The target is an AraC/XylS-type helix-turn-helix domain protein from Mycobacterium sp. ACS1612, and the sequence used may be just one domain of it. The site is a mostly helical surface with short loops, and the binder is a 119-residue nanobody. All structures and binding outcomes here are computed, not measured.

Target sequence: MQEIVYRVLRSDQGGRLLALACQATTHPVGAAVAYIDAHLPAPLRGDALAARVCLSPSSFSRVFRETTGCGPYQYVKEARLNRARHLLDDGRCTVADAAHQVGYVSVSNFIKAFRRRFGTTPGDYANAHPFRHAS

Starting nanobody: QVQLQESGGGLVQAGGSLRLSCAASGTLFSINSMGWYRQAPGKQREWVAGIFFGGSPEYADFVKGRFTISRDNAKNTVFLQMNSLKPEDTAVYYCNRVDMPRRRPLGPWGKGTQVTVSS

Modelled complex:
Amino acid sequence: MQEIVYRVLRSDQGGRLLALACQATTHPVGAAVAYIDAHLPAPLRGDALAARVCLSPSSFSRVFRETTGCGPYQYVKEARLNRARHLLDDGRCTVADAAHQVGYVSVSNFIKAFRRRFGTTPGDYANAHPFRHAS
Amino acid sequence: QVQLQESGGGLVQAGGSLRLSCAASGTLFSINSMGWYRQAPGKQREWVAGIFFGGSPEYADFVKGRFTISRDNAKNTVFLQMNSLKPEDTAVYYCNRVDMPRRRPLGPWGKGTQVTVSS
């Protein structure tokens, strides 16, 4: 089943299958969020997200903001930082591992973004929660 | 559509605490940014606190660490824990979906919940 879907998505018919999936979805922003959450390490460009849900880039940005309370770029940033915080809570990731797993190329940029959002560095955050070492 | 109902208000003496609740019904709650606003008599409604879908909070400057916003996506509920209450916190408190960068409400207002802080 999964192999058949993979082959179809790589074929000339992949665009038609995506269009049918868009027509079958109940809410385009819900579908976009599910995709974002499943692909955080990958590039998540706004125009590509809009195409996945059969909307123009401008319509997608507007409907996305009306639904979630922020734009797609801000949503991706928030999702990545929250995922990284949860990875650090688990206690099984280094700071560099968490940055990489959520799609940051630069660990220093990750540290700056994390501090700006949460008020502490990811290293200090991990140290402040030493009893969260669940495996 | 998300429908919202505020509760938990009441009369409390200065320095006291209250916990407000915002029960939501409808779909997509877990991907909405939510927030609290308040309106004192004769004043305009003002943003108090907001919380992103992932749980990251933001606060108005006048909160000064006294209030804590949180959410429970399993129960479709947003909370506002209010500590060290002052008479100037007296207002009707409302929850809403929030455009977080602009701190603007995105949906219709509910009835709110009255908070009265006596001196």

Numbering runs sequentially along each chain, with no antibody scheme. At the start, CDR1 meets target His27, Val33 and Thr68. CDR2 faces Tyr75, Glu78, Ala79, Asn82 and Arg117, while CDR3 lies along Arg65, Glu66, Gly69 and Cys70. Each step changes the running best, initially the starting nanobody, and is compared with it.

The first step combines F52H and P101I, and predicted affinity is much lower. Binder Phe52 in CDR2 rests on target Glu78 and Arg117, and binder Pro101 in CDR3 on target Cys70. The variant has no reliable pose. A more polar ring or a less constrained loop could be responsible.

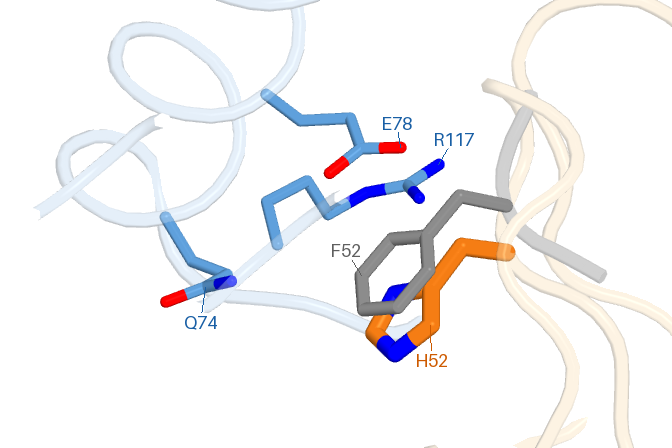
F52H beside target Gln74, Glu78 and Arg117, with the old side chain gray, the new one orange and target residues blue. Throughout, dashed lines are the polar contacts of just the one model drawn; the description keeps to bonds found in a majority of the models.

With N32H and R97H, predicted affinity decreases. Binder Asn32 only grazes target Thr67 and Thr68, but binder Arg97 hydrogen-bonds to the backbone of target Glu66. Histidine may be too short to reach it, though the paired changes and an uncertain pose leave that open.

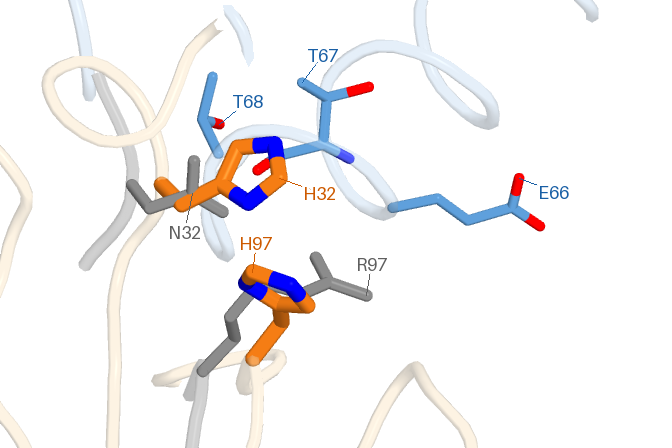
N32H and R97H with target Glu66, Thr67 and Thr68.

G54A and G55L together lower predicted affinity. These CDR2 glycines make only faint contact, near target Glu78, Asn82 and Arg85, and the variant cannot be placed with confidence. Contacts explain little here, but the loop may need backbone angles that glycine adopts most easily.

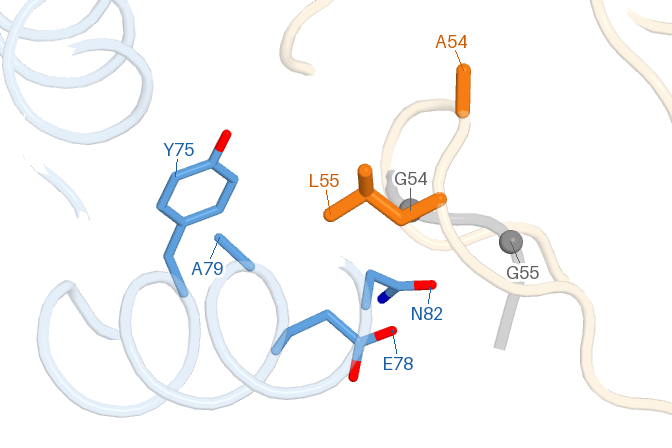
G54A and G55L with target Tyr75, Glu78, Ala79 and Asn82.

Next come S33A and R102S, and predicted affinity increases. Binder Ala33 gives up serine's side-chain hydrogen bond to target Thr68 but keeps the bond between their backbones. Binder Arg102 had pressed a positive charge against target Arg65. Serine hardly reaches that residue, and binder Pro101 now packs against it. Relief of repulsion is a plausible cause, although neither change is tested alone. Both enter the running best.

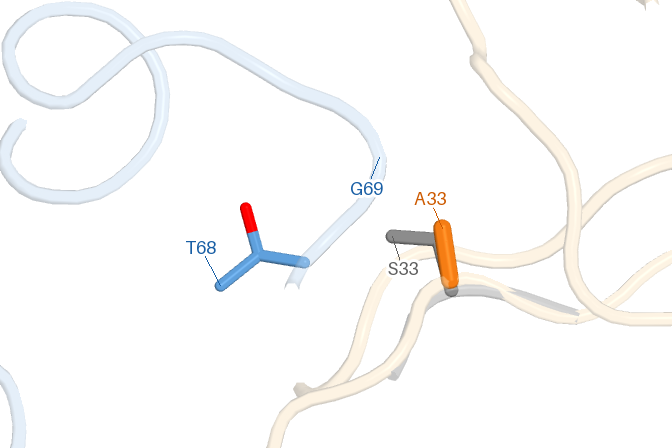
S33A with target Thr68 and Gly69.

Predicted affinity falls sharply with P101L and L106T. In CDR3, Pro101 lies against target Arg65, while Leu106 just brushes target Arg65, Glu66 and Gly69. No dependable pose emerges. Both replacements of this proline have fared badly, suggesting that its rigidity matters, but each came with another change.

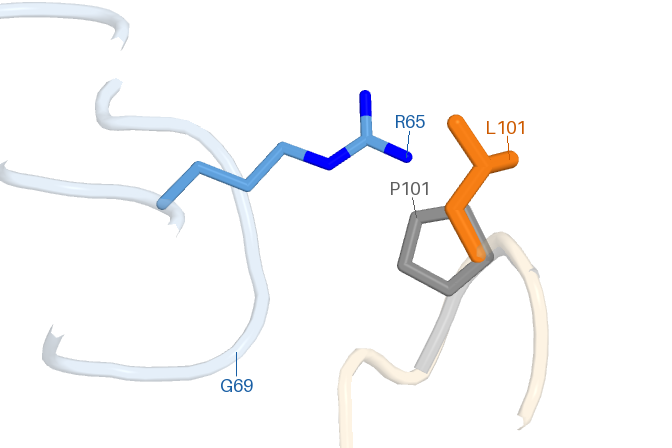
P101L, laid onto the earlier design's pose, with target Arg65 and Gly69.

For F53N with D99F, predicted affinity is far lower. Binder Phe53 covers target Tyr75, Glu78 and Ala79, and binder Asp99 forms a salt bridge with target Arg65 in the running best. The variant's placement is uncertain. It removes both a broad nonpolar surface and a complementary charge, and either loss could be costly.

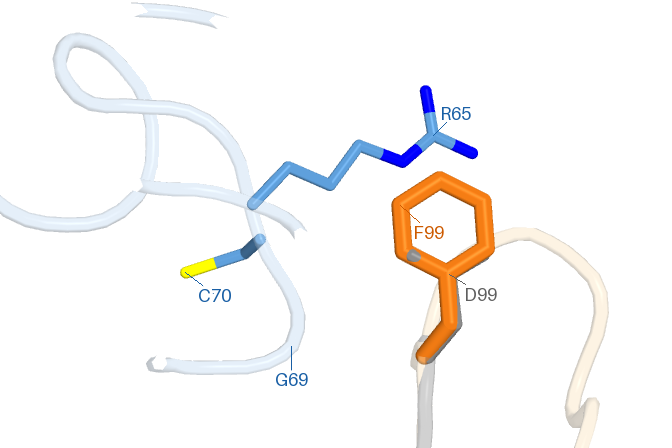
D99F, laid onto the earlier design's pose, with target Arg65, Gly69 and Cys70.

N32Y and A33N bring a large decrease in predicted affinity. In the running best, binder Asn32 hydrogen-bonds to the backbone of target Thr67, and binder Ala33 pairs its backbone with target Thr68. Larger side chains may crowd this close approach, but there is no trustworthy pose to confirm it.

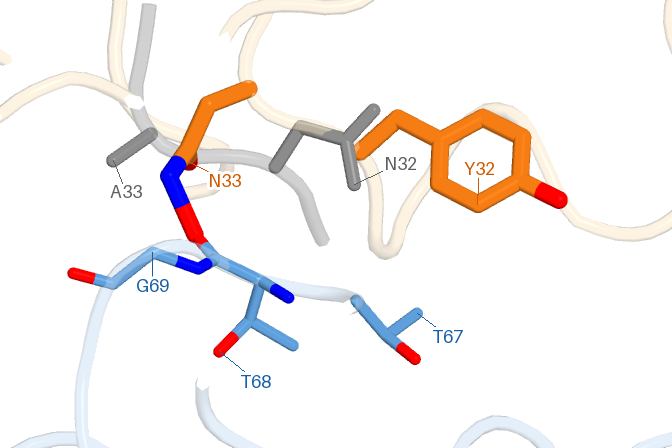
N32Y and A33N with target Thr67, Thr68 and Gly69.

With F52L and R104K, predicted affinity is much higher. Binder Phe52 had been lying against target Cys70, Glu78 and Arg117, whereas leucine sits against Cys70, Gln74 and Glu78. Binder Ser56 loses a hydrogen bond to Glu78, but the backbones of binder Gly54 and Gly55 gain bonds to Arg117 and Glu78, respectively. Binder Ala33 also settles against target Gly69.

The smaller hydrophobic side chain may let CDR2 seat more closely. Neither arginine nor lysine at binder position 104 holds a steady contact, so F52L is the likelier contributor, though it is not isolated. Both changes are carried forward.

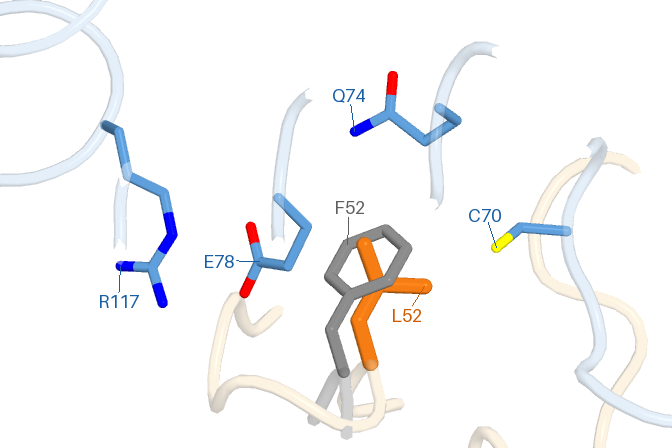
F52L with target Cys70, Gln74, Glu78 and Arg117.

The step pairing L52N with S56Y cuts predicted affinity steeply. Binder Asn52 makes only a glancing contact with target Glu78, in place of leucine's packing. Binder Tyr56 still leans on target Arg117 but lacks Ser56's backbone bond to Glu78. The glycines' new bonds and the contact between binder Ala33 and target Gly69 also vanish, suggesting that packing and backbone bonding here depend on each other.

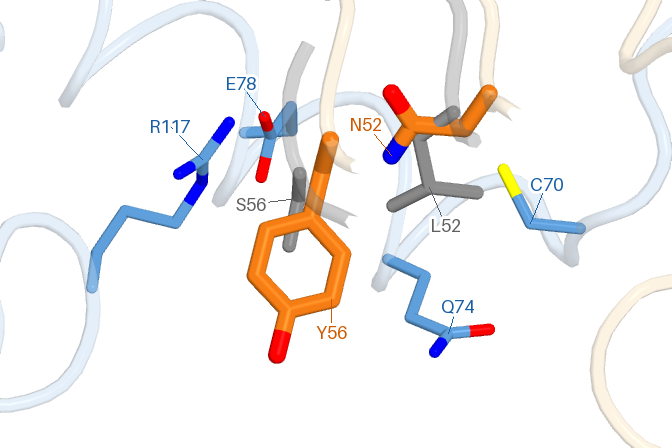
L52N and S56Y with target Cys70, Gln74, Glu78 and Arg117.

L106W alone makes predicted affinity much lower. Binder Leu106 has only marginal contact with target Arg65, Glu66 and Gly69, and the variant has no settled pose, so contacts do not explain the result. Tryptophan may disturb the shape of CDR3.

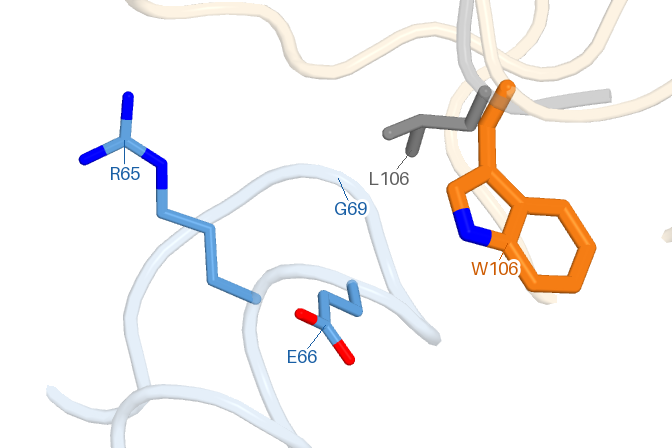
L106W, laid onto the earlier design's pose, with target Arg65, Glu66 and Gly69.

After L28Y and G55V, predicted affinity decreases greatly. Binder Tyr28 keeps leucine's packing on target His27 and adds a hydrogen bond to its backbone. Binder Val55 meets target Asn82 but loses glycine's backbone bond to Glu78.

Other contacts shift too. Binder Ile31 trades target Tyr75 for Val29, and binder Phe53 gains target Thr68 and Cys70. Binder Ala33 and Leu52 lose their packing on target Gly69 and Glu78, respectively. The new contacts apparently do not compensate for the disturbed fit.

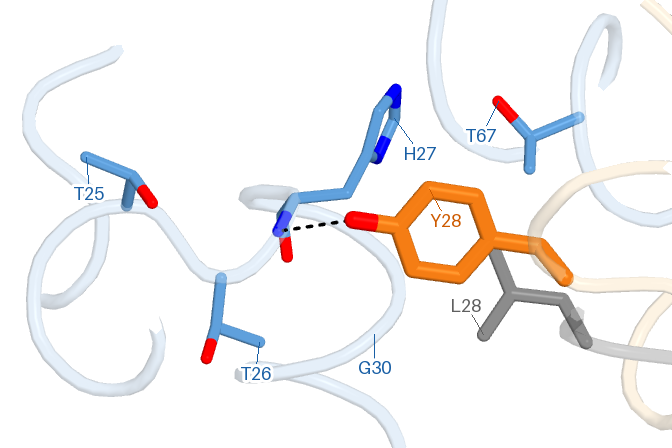
L28Y with target Thr25, Thr26, His27, Gly30 and Thr67.

I31N, a single change in CDR1, leaves predicted affinity far lower. Binder Ile31 nestles against target Val33, Thr68 and Tyr75. The variant cannot be positioned reliably, but a polar amide is probably a poor substitute on this largely nonpolar patch.

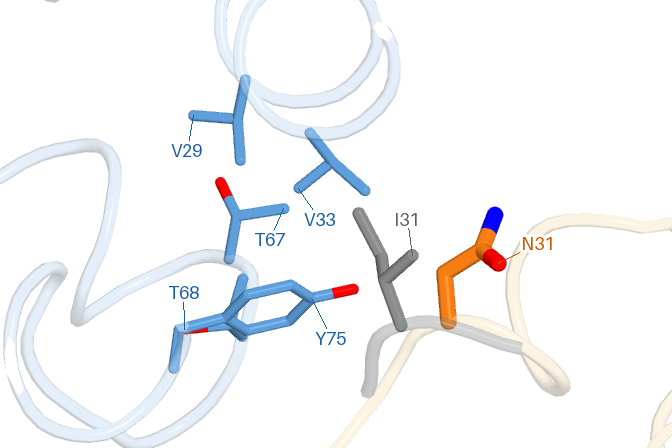
I31N, laid onto the earlier design's pose, with target Val29, Val33, Thr67, Thr68 and Tyr75.

With N32L, predicted affinity is higher. Binder Leu32 loses asparagine's hydrogen bond to the backbone of target Thr67 and only skims Thr67 and Thr68. Binder Arg97, however, now bonds to that backbone, so leucine may help by freeing it for another partner. The earlier histidine and tyrosine variants have polar rings here and carry second changes, so they are not a like-for-like comparison. N32L joins the running best.

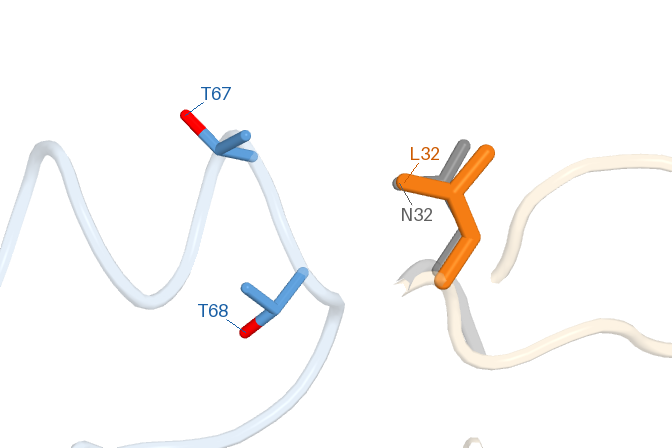
N32L with target Thr67 and Thr68.

Combining G54E and S56R sharply decreases predicted affinity. Binder Glu54 rests on target Asn82 without glycine's backbone bonds to Asn82 and Arg117. Binder Arg56 packs against target Glu78 and Arg117, bringing like charges together, and the backbone bonds from binder positions 55 and 56 to Glu78 disappear. Both repulsion and lost bonding may contribute.

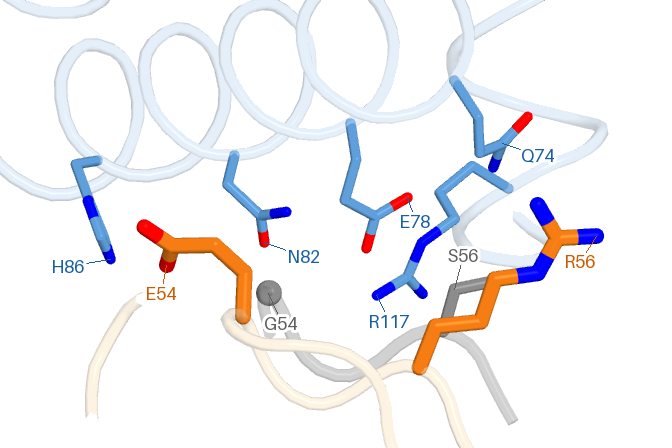
G54E and S56R with target Gln74, Glu78, Asn82, His86 and Arg117.

Predicted affinity is far lower with I31F and L52S. Binder Ile31 fits against target Val33 and Tyr75, and binder Leu52 against target Cys70, Gln74 and Glu78. Phenylalanine may be too bulky for the first spot and serine too small and polar for the second, but the pose is too uncertain to tell.

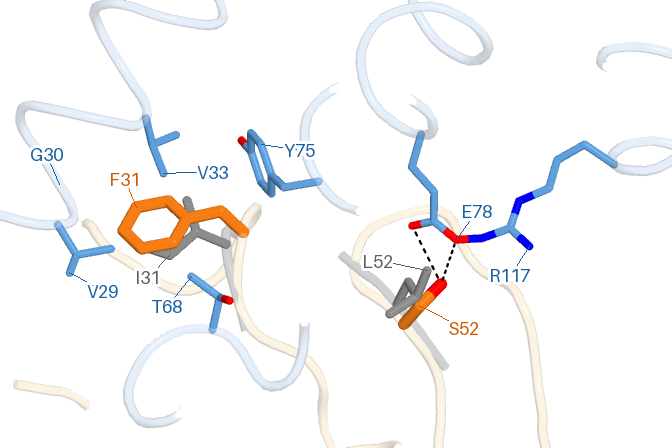
I31F and L52S with target Val29, Gly30, Val33, Thr68, Tyr75, Glu78 and Arg117.

G54L by itself produces a large drop in predicted affinity. Binder Leu54 packs on target Glu78 and Asn82 and keeps the backbone bond to Arg117, but loses the one to Asn82. Together with the alanine and glutamate variants, this suggests that glycine's flexibility and small size are worth more here than added packing.

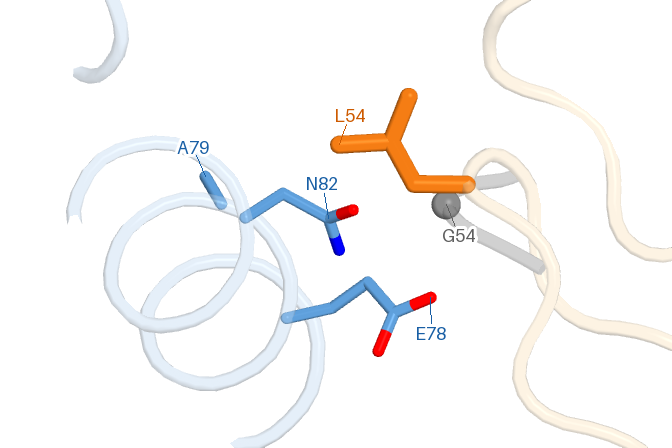
G54L with target Glu78, Ala79 and Asn82.

The best design overall carries N32L, S33A, F52L, R102S and R104K. Its predicted affinity is much higher than that of the start, and its interface is modelled with confidence.

Final nanobody: QVQLQESGGGLVQAGGSLRLSCAASGTLFSILAMGWYRQAPGKQREWVAGILFGGSPEYADFVKGRFTISRDNAKNTVFLQMNSLKPEDTAVYYCNRVDMPSRKPLGPWGKGTQVTVSS

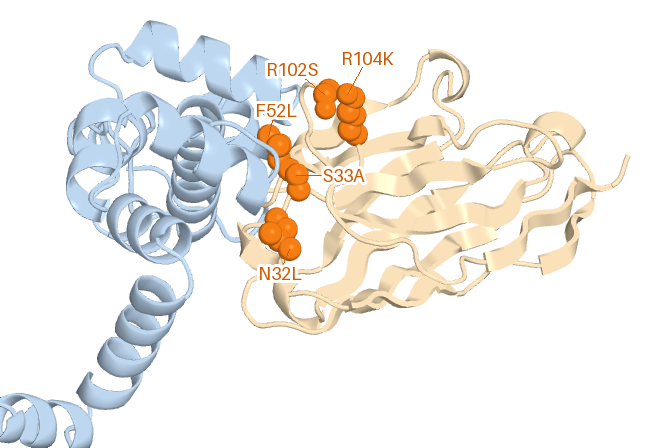
The final complex, with the target pale blue, the binder pale orange and side chains that differ from the start as orange spheres.

The predictions favor a binder that combines compact hydrophobic packing with close backbone contact. Ile31 suits target Val33 and Tyr75, Leu52 suits target Cys70, Gln74 and Glu78, and Phe53 covers target Tyr75 and Ala79. Binder Gly54, Gly55 and Ser56 keep CDR2 small enough for its backbone to bond with target Glu78, Asn82 and Arg117.

Along target residues 65 to 69, the favored design pairs the backbones of binder Ala33 and Met100 with Thr68 and Gly69. With leucine at position 32, binder Arg97 reaches the backbones of target Glu66 and Thr67. Binder Asp99 and Pro101 supply negative charge and packing for target Arg65.

The predictions argue most directly against asparagine at binder position 31, leucine at 54 and tryptophan at 106. On weaker evidence from paired changes, they also disfavor polar residues at 52, bulk at 55 and 56, replacing Pro101, and positive charge beside target Arg65 or Arg117.